Scientist: The target is human carboxypeptidase Z (CPZ): NPAGECHRPPAADSATCVDLQLRTCSDAAYNHTTFPNLLQHRSWEVVEASSEYILLSVLHQLLEGQCNPDLRLLGCAVLAPRCEGGWVRRPCRHICEGLREVCQPAFDAIDMAWPYFLDCHRYFTREDEGCYDP

The starting binder is this nanobody: QVQLQESGGGLVQPGGSLRLSCAASGFTFDDYGMSWVRQAPGEGREWVSSISSSGGRTMYADSVKGRFTIARDNVKNTLYLLMDSLKSDDTAVYYCAKPHSKKYWFASDYWGQGTQVTVSS

A model of the two together, with the target as the first chain:
Amino acid sequence: NPAGECHRPPAADSATCVDLQLRTCSDAAYNHTTFPNLLQHRSWEVVEASSEYILLSVLHQLLEGQCNPDLRLLGCAVLAPRCEGGWVRRPCRHICEGLREVCQPAFDAIDMAWPYFLDCHRYFTREDEGCYDP
Amino acid sequence: QVQLQESGGGLVQPGGSLRLSCAASGFTFDDYGMSWVRQAPGEGREWVSSISSSGGRTMYADSVKGRFTIARDNVKNTLYLLMDSLKSDDTAVYYCAKPHSKKYWFASDYWGQGTQVTVSS
């Protein structure tokens, strides 16, 4: 919500910030996130059981340390997006695109496609729209 | 529809061995990579091992590397996990998992009912 919309009744509290509780994301630069996340998961139980989180939690092993921690933190920004003052901050698209280009050879080496939940245009916004660098 | 049936779990002493099986149906088994994932009481799900569609590539979590072996039989549409040198930390429900896409031989979109492995002294 824009600061002027902070006067809205509690019915707009879907942007309520909660503590980040994902072990895989404990080193994120922020401590608060919101539900639903960018993949529409609505609870930590749903996130922790999801294919997206399980894959994210082991990517460093699959890629033999390549692209860690940047790739893991990029995924954390999708599963546990930064929430600040009632506002969700989306991660920057150019960071996603840069990592995809650098990391694609590592994915090719194990015959794995770039993760569908890291679609740079669907979940990541342009720098001029107030994104952050995860 | 995709069906995955795990079996072979049980109670075993530390240092023991078990072989888990997963019977797969409802999809073209040899087109997809497969995984084993486990969940201990009160914990999130933990990836154990994955195998490519042909069986030519295998990967293991560090916690089981050297002790567990993943295998598949594409004629019988069956996935296996051979577990040796079992420890109490291996106690969990073990799930066979299939990705939704052929391009993600590591993914966990479809799950069986699971089979319980209990390692206790």

How does it sit on the target?

Colleague: The prediction finds no reliable placement for it. All the structures and binding outcomes here are computational estimates, and none has been measured. Residues are numbered sequentially along each chain, not by an antibody scheme. Each candidate is made from, and compared with, the best design so far, the incumbent.

Scientist: What does F106M, in CDR3, do?

Colleague: Predicted affinity decreases, so F106 stays. Methionine replaces a rigid aromatic ring with a flexible chain, but neither version has a dependable pose, so contacts cannot explain the loss.

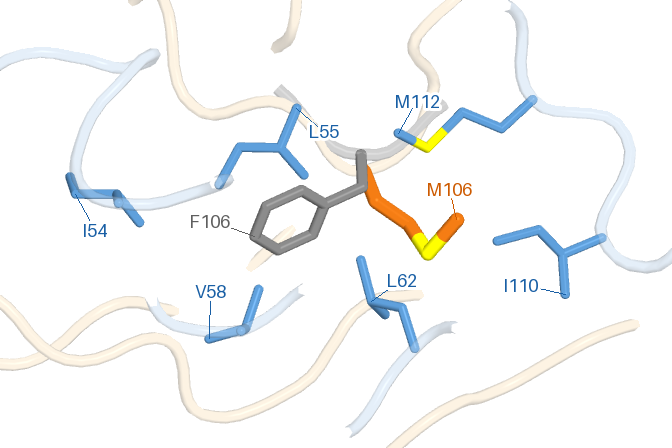
F106M, with the old side chain gray, the new one orange, and target residues including I54, L55, V58 and L62 blue. These views use one predicted model apiece and draw its polar contacts as dashes; a bond that most other predictions lack is treated as absent in the text.

Scientist: And Y104I, in the same loop?

Colleague: Predicted binding is about the same, and the starting design remains the incumbent. Isoleucine gives up the ring and hydroxyl, but with both placements uncertain, that says little about what the position needs.

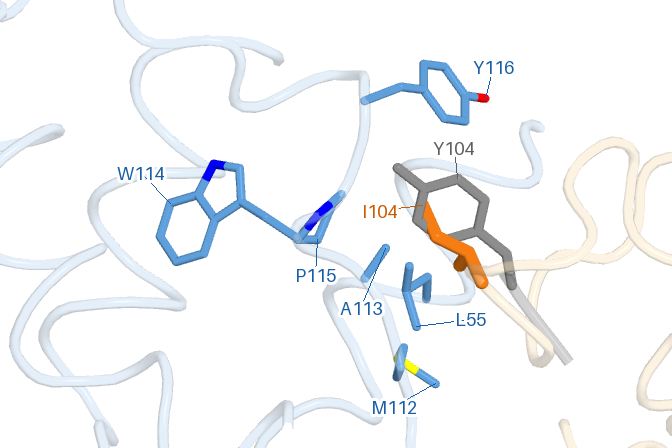
Y104I beside target L55 and the stretch from M112 to Y116.

Scientist: What about M59W, in CDR2?

Colleague: Predicted affinity increases greatly, and this candidate becomes the incumbent. The nanobody now has a credible pose, with its W59 resting against target L62 and I110. The broad indole ring plausibly spans these two hydrophobic helix residues better than methionine can.

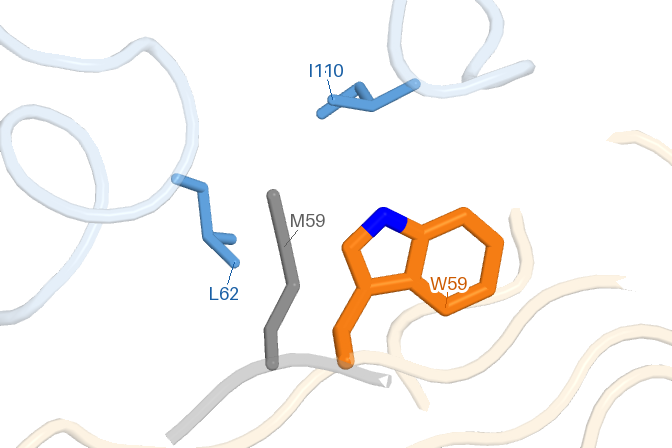
M59W with target L62 and I110.

Scientist: With W59 in place, how does S108K fare in CDR3?

Colleague: Predicted binding is much weaker. The incumbent's S108 touches target S51 and hydrogen-bonds to it, whereas the lysine candidate cannot be placed reliably. A long, positively charged side chain may be hard to accommodate there.

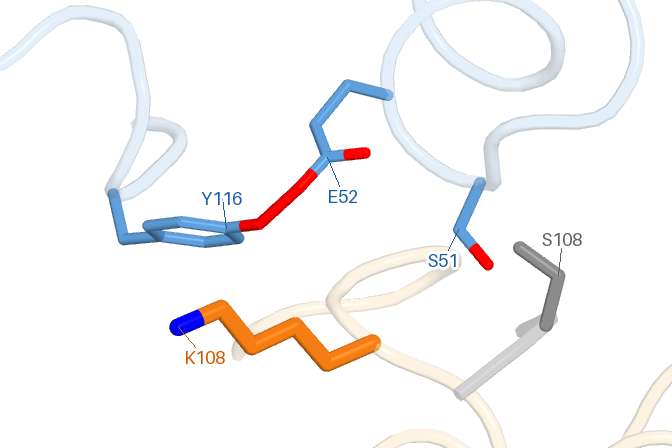
S108K, with the old binder laid onto the new pose, near target S51, E52 and Y116.

Scientist: And S108Y?

Colleague: That also brings a large decrease in predicted affinity, so serine stays. Tyrosine has a hydroxyl too, but holds it much farther from the backbone, probably too far to reproduce serine's bond to target S51. The pose becomes uncertain, leaving the cause unresolved.

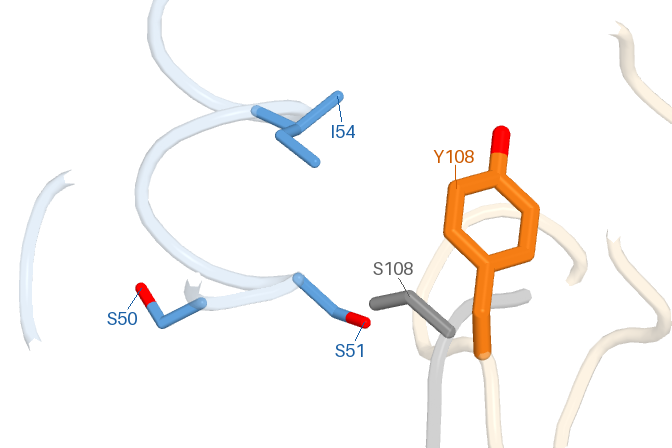
S108Y alongside target S50, S51 and I54.

Scientist: What happens with Y104V?

Colleague: Predicted binding weakens, and Y104 is kept. The tyrosine lies against target L55, M112, P115 and Y116, while valine reaches only M112 and A113. Elsewhere, binder W59 loses target I110 and binder W105 loses target L62. Binder S108 and D109 gain backbone hydrogen bonds to target S51, but D109 also nears the like-charged target E52. The smaller side chain seems to shift the interface at the expense of hydrophobic packing.

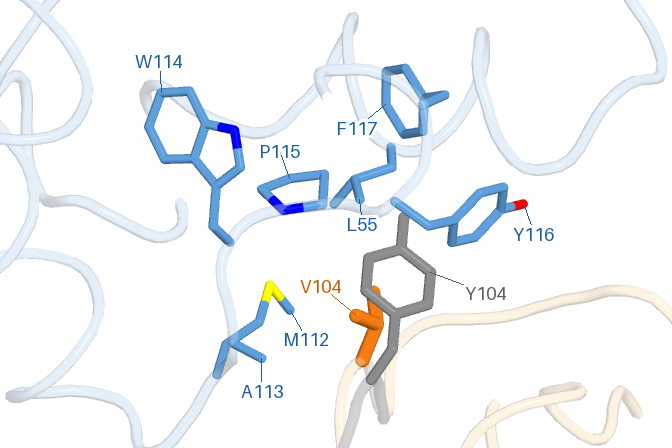
Y104V with target L55 and the segment from M112 to F117.

Scientist: How about S108W?

Colleague: Predicted binding is much stronger, making M59W/S108W the incumbent. Tryptophan gives up serine's hydrogen bond but still touches target S51 and reaches target I54, which binder R45 stops contacting. Covering that helix surface probably outweighs the lost bond. Size or aromaticity alone cannot be the reason, given the lysine and tyrosine results, so the indole's particular shape may matter.

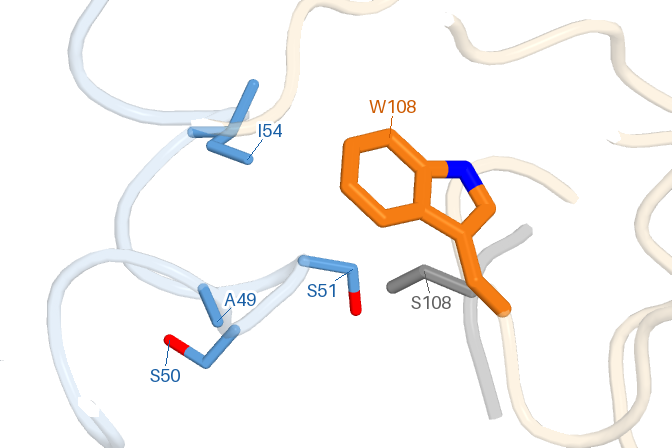
S108W next to target A49, S50, S51 and I54.

Scientist: On that background, what does F106I do?

Colleague: It sharply decreases predicted affinity and is dropped. Phenylalanine covers a hydrophobic patch of target I54, L55, V58 and L62, whereas isoleucine meets L55 and M112. Binder Y104 gains contacts with target A113 and W114, but binder R57 loses its salt bridge to target D111, binder K103 its backbone hydrogen bond to target A113, and binder W108 its contact with target S51. A shorter, branched side chain apparently cannot stand in for the ring.

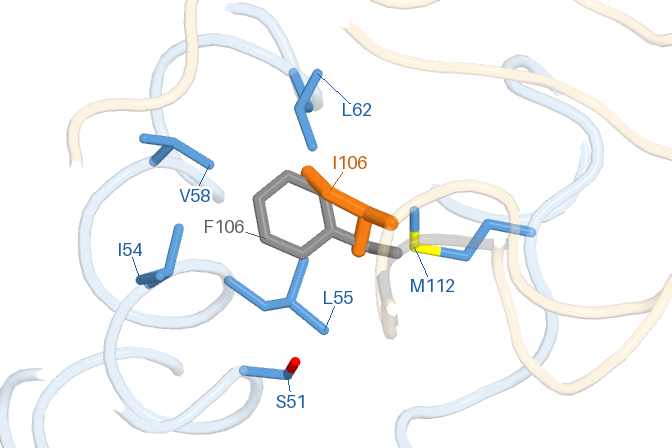
F106I among target S51, I54, L55, V58, L62 and M112.

Scientist: And W59Q, back in CDR2?

Colleague: Predicted binding is far weaker, so W59 stays. Glutamine only grazes target L62 and I110, where tryptophan packs. Despite some new packing elsewhere, binder R57 loses its salt bridge to target D111 and its hydrogen bond to the target A109 backbone, and binder K103 loses its backbone bond. This suggests that the large hydrophobic ring also helps hold polar partners in register.

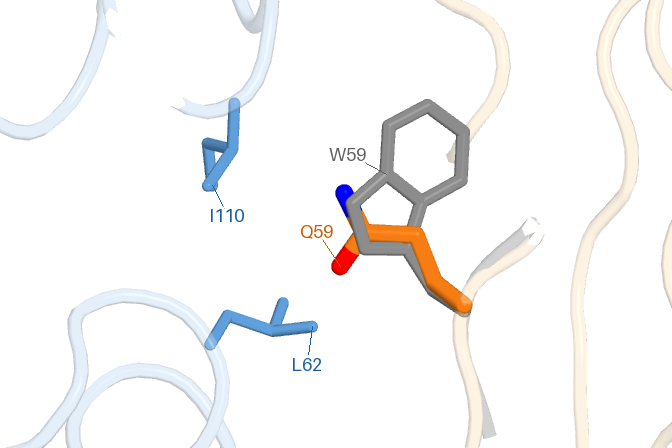
W59Q with target L62 and I110.

Scientist: What does A107Q do in CDR3?

Colleague: Predicted affinity is essentially unchanged, and the incumbent stands. Alanine just brushes target S51, while glutamine lies against target Y116 and hydrogen-bonds to it. Binder Y104 gains target A113, but binder W108 loses target S51. These changes may cancel, and a new hydrogen bond often adds little when it replaces bonds to water.

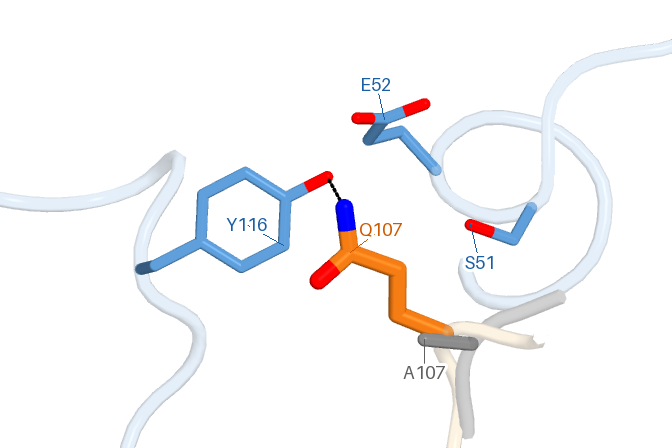
A107Q near target S51, E52 and Y116.

Scientist: And A107P?

Colleague: Predicted affinity increases, and the mutation is carried forward. Proline also meets target Y116. Binder R45 gains a backbone-to-backbone hydrogen bond with target E48 and contact with target I54, and binder W59 reaches target D111. In exchange, binder K103 loses its bond to target A113, and binder Y104 leaves target P115 and Y116. Since glutamine touches target Y116 without benefit, proline's advantage may come from restricting the loop to a suitable shape.

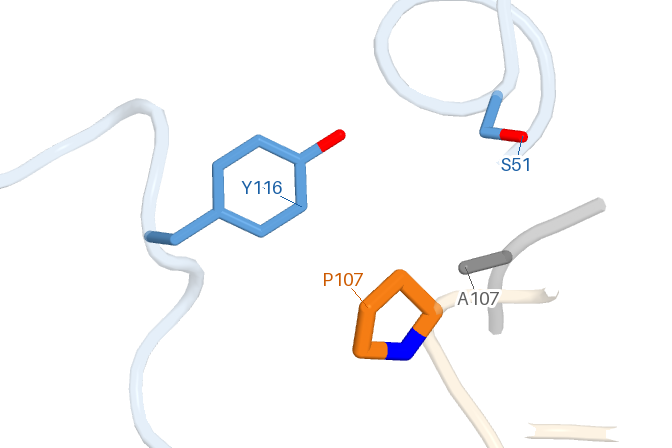
A107P with target S51 and Y116.

Scientist: How does W105N, also in CDR3, compare with that incumbent?

Colleague: Its predicted binding is much weaker, so tryptophan stays. W105 nestles against target L62 and M112 and hydrogen-bonds to the backbone of target I110. With asparagine, there is no trustworthy pose. Asparagine can donate a hydrogen bond, but probably lacks the nonpolar surface this site needs.

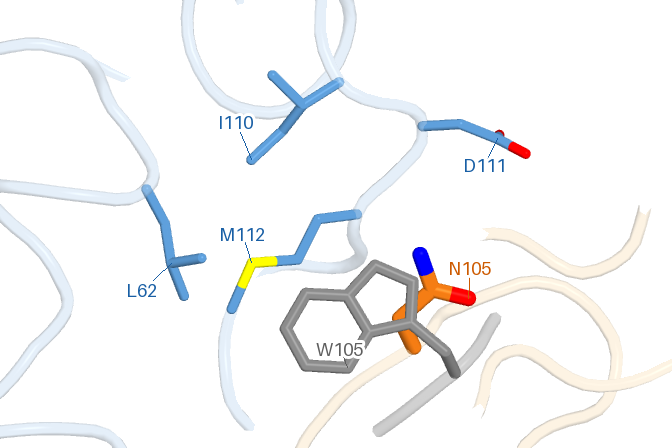
W105N beside target L62, I110, D111 and M112.

Scientist: What about S52N, in CDR2?

Colleague: There is no appreciable change in predicted affinity, and serine is retained. It has no consistent target contact, and asparagine scarcely reaches target D111. The position seems too peripheral for this polar swap to matter.

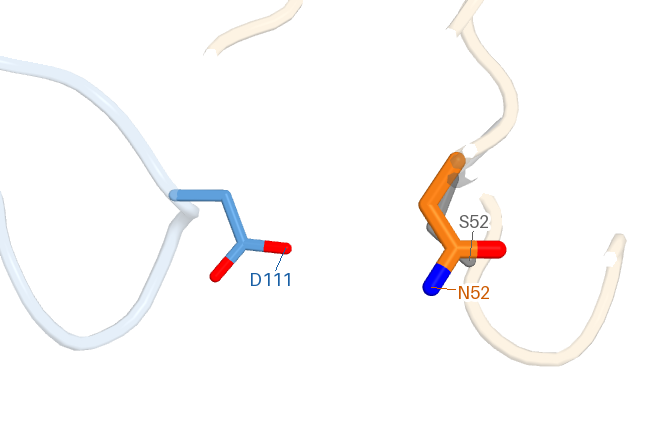
S52N near target D111.

Scientist: And W105Y?

Colleague: Predicted affinity decreases steeply, and the incumbent holds. The placement again becomes uncertain, although tyrosine is aromatic and can donate a hydrogen bond. Together with asparagine, this suggests that the site depends on tryptophan's geometry, which covers target L62 and M112 while bonding to the target I110 backbone.

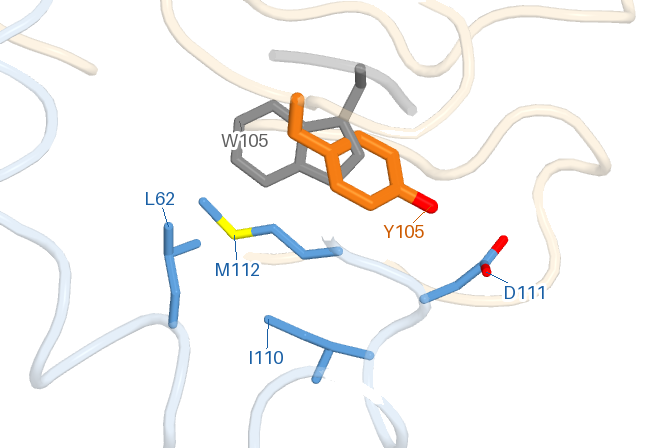
W105Y with target L62, I110, D111 and M112.

Scientist: Which candidate ranks best overall?

Colleague: M59W/A107P/S108W, which has a confidently modelled interface and far stronger predicted binding than the start. Its sequence is: QVQLQESGGGLVQPGGSLRLSCAASGFTFDDYGMSWVRQAPGEGREWVSSISSSGGRTWYADSVKGRFTIARDNVKNTLYLLMDSLKSDDTAVYYCAKPHSKKYWFPWDYWGQGTQVTVSS

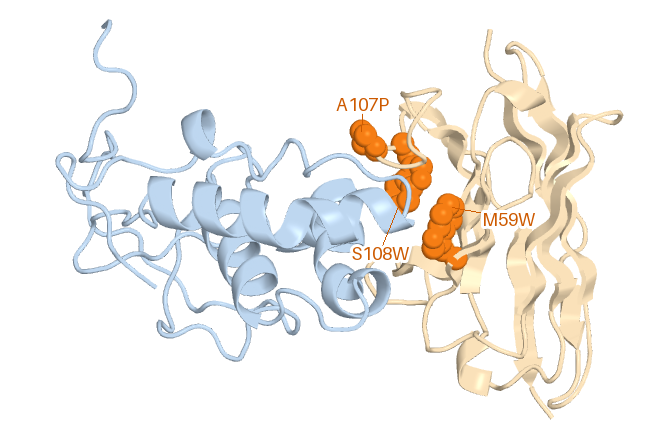
The whole final complex, with the target pale blue, the binder pale orange and the side chains that differ from the start as orange spheres.

Scientist: So what does this target want from a binder?

Colleague: The predictions favor large rings over its hydrophobic helix residues and the neighboring loop. Binder W59 covers target I110, binder W105 covers target L62 and M112 while bonding to the backbone, and binder W108 lies on target S51 and I54. Binder F106 now meets target S51, L55, M112, Y116 and F117, and binder Y104 lines target D111 to A113. Proline is favored at binder position 107, against target Y116.

Around that core, binder R57 supplies a positive charge for target D111 and a hydrogen bond to target A109. The framework takes part too, with R45 at target E48 and I54, W47 on target V58 and L62, and D62 at target Q61.

The predictions argue against smaller or more polar replacements at binder positions 59 and 105, methionine or isoleucine at 106, valine at 104, and lysine or tyrosine at 108. Adding an amide at 52 or 107 brings no clear gain. Each ring appears to need the shape that fits its site, since tyrosine does not substitute for tryptophan at either 105 or 108.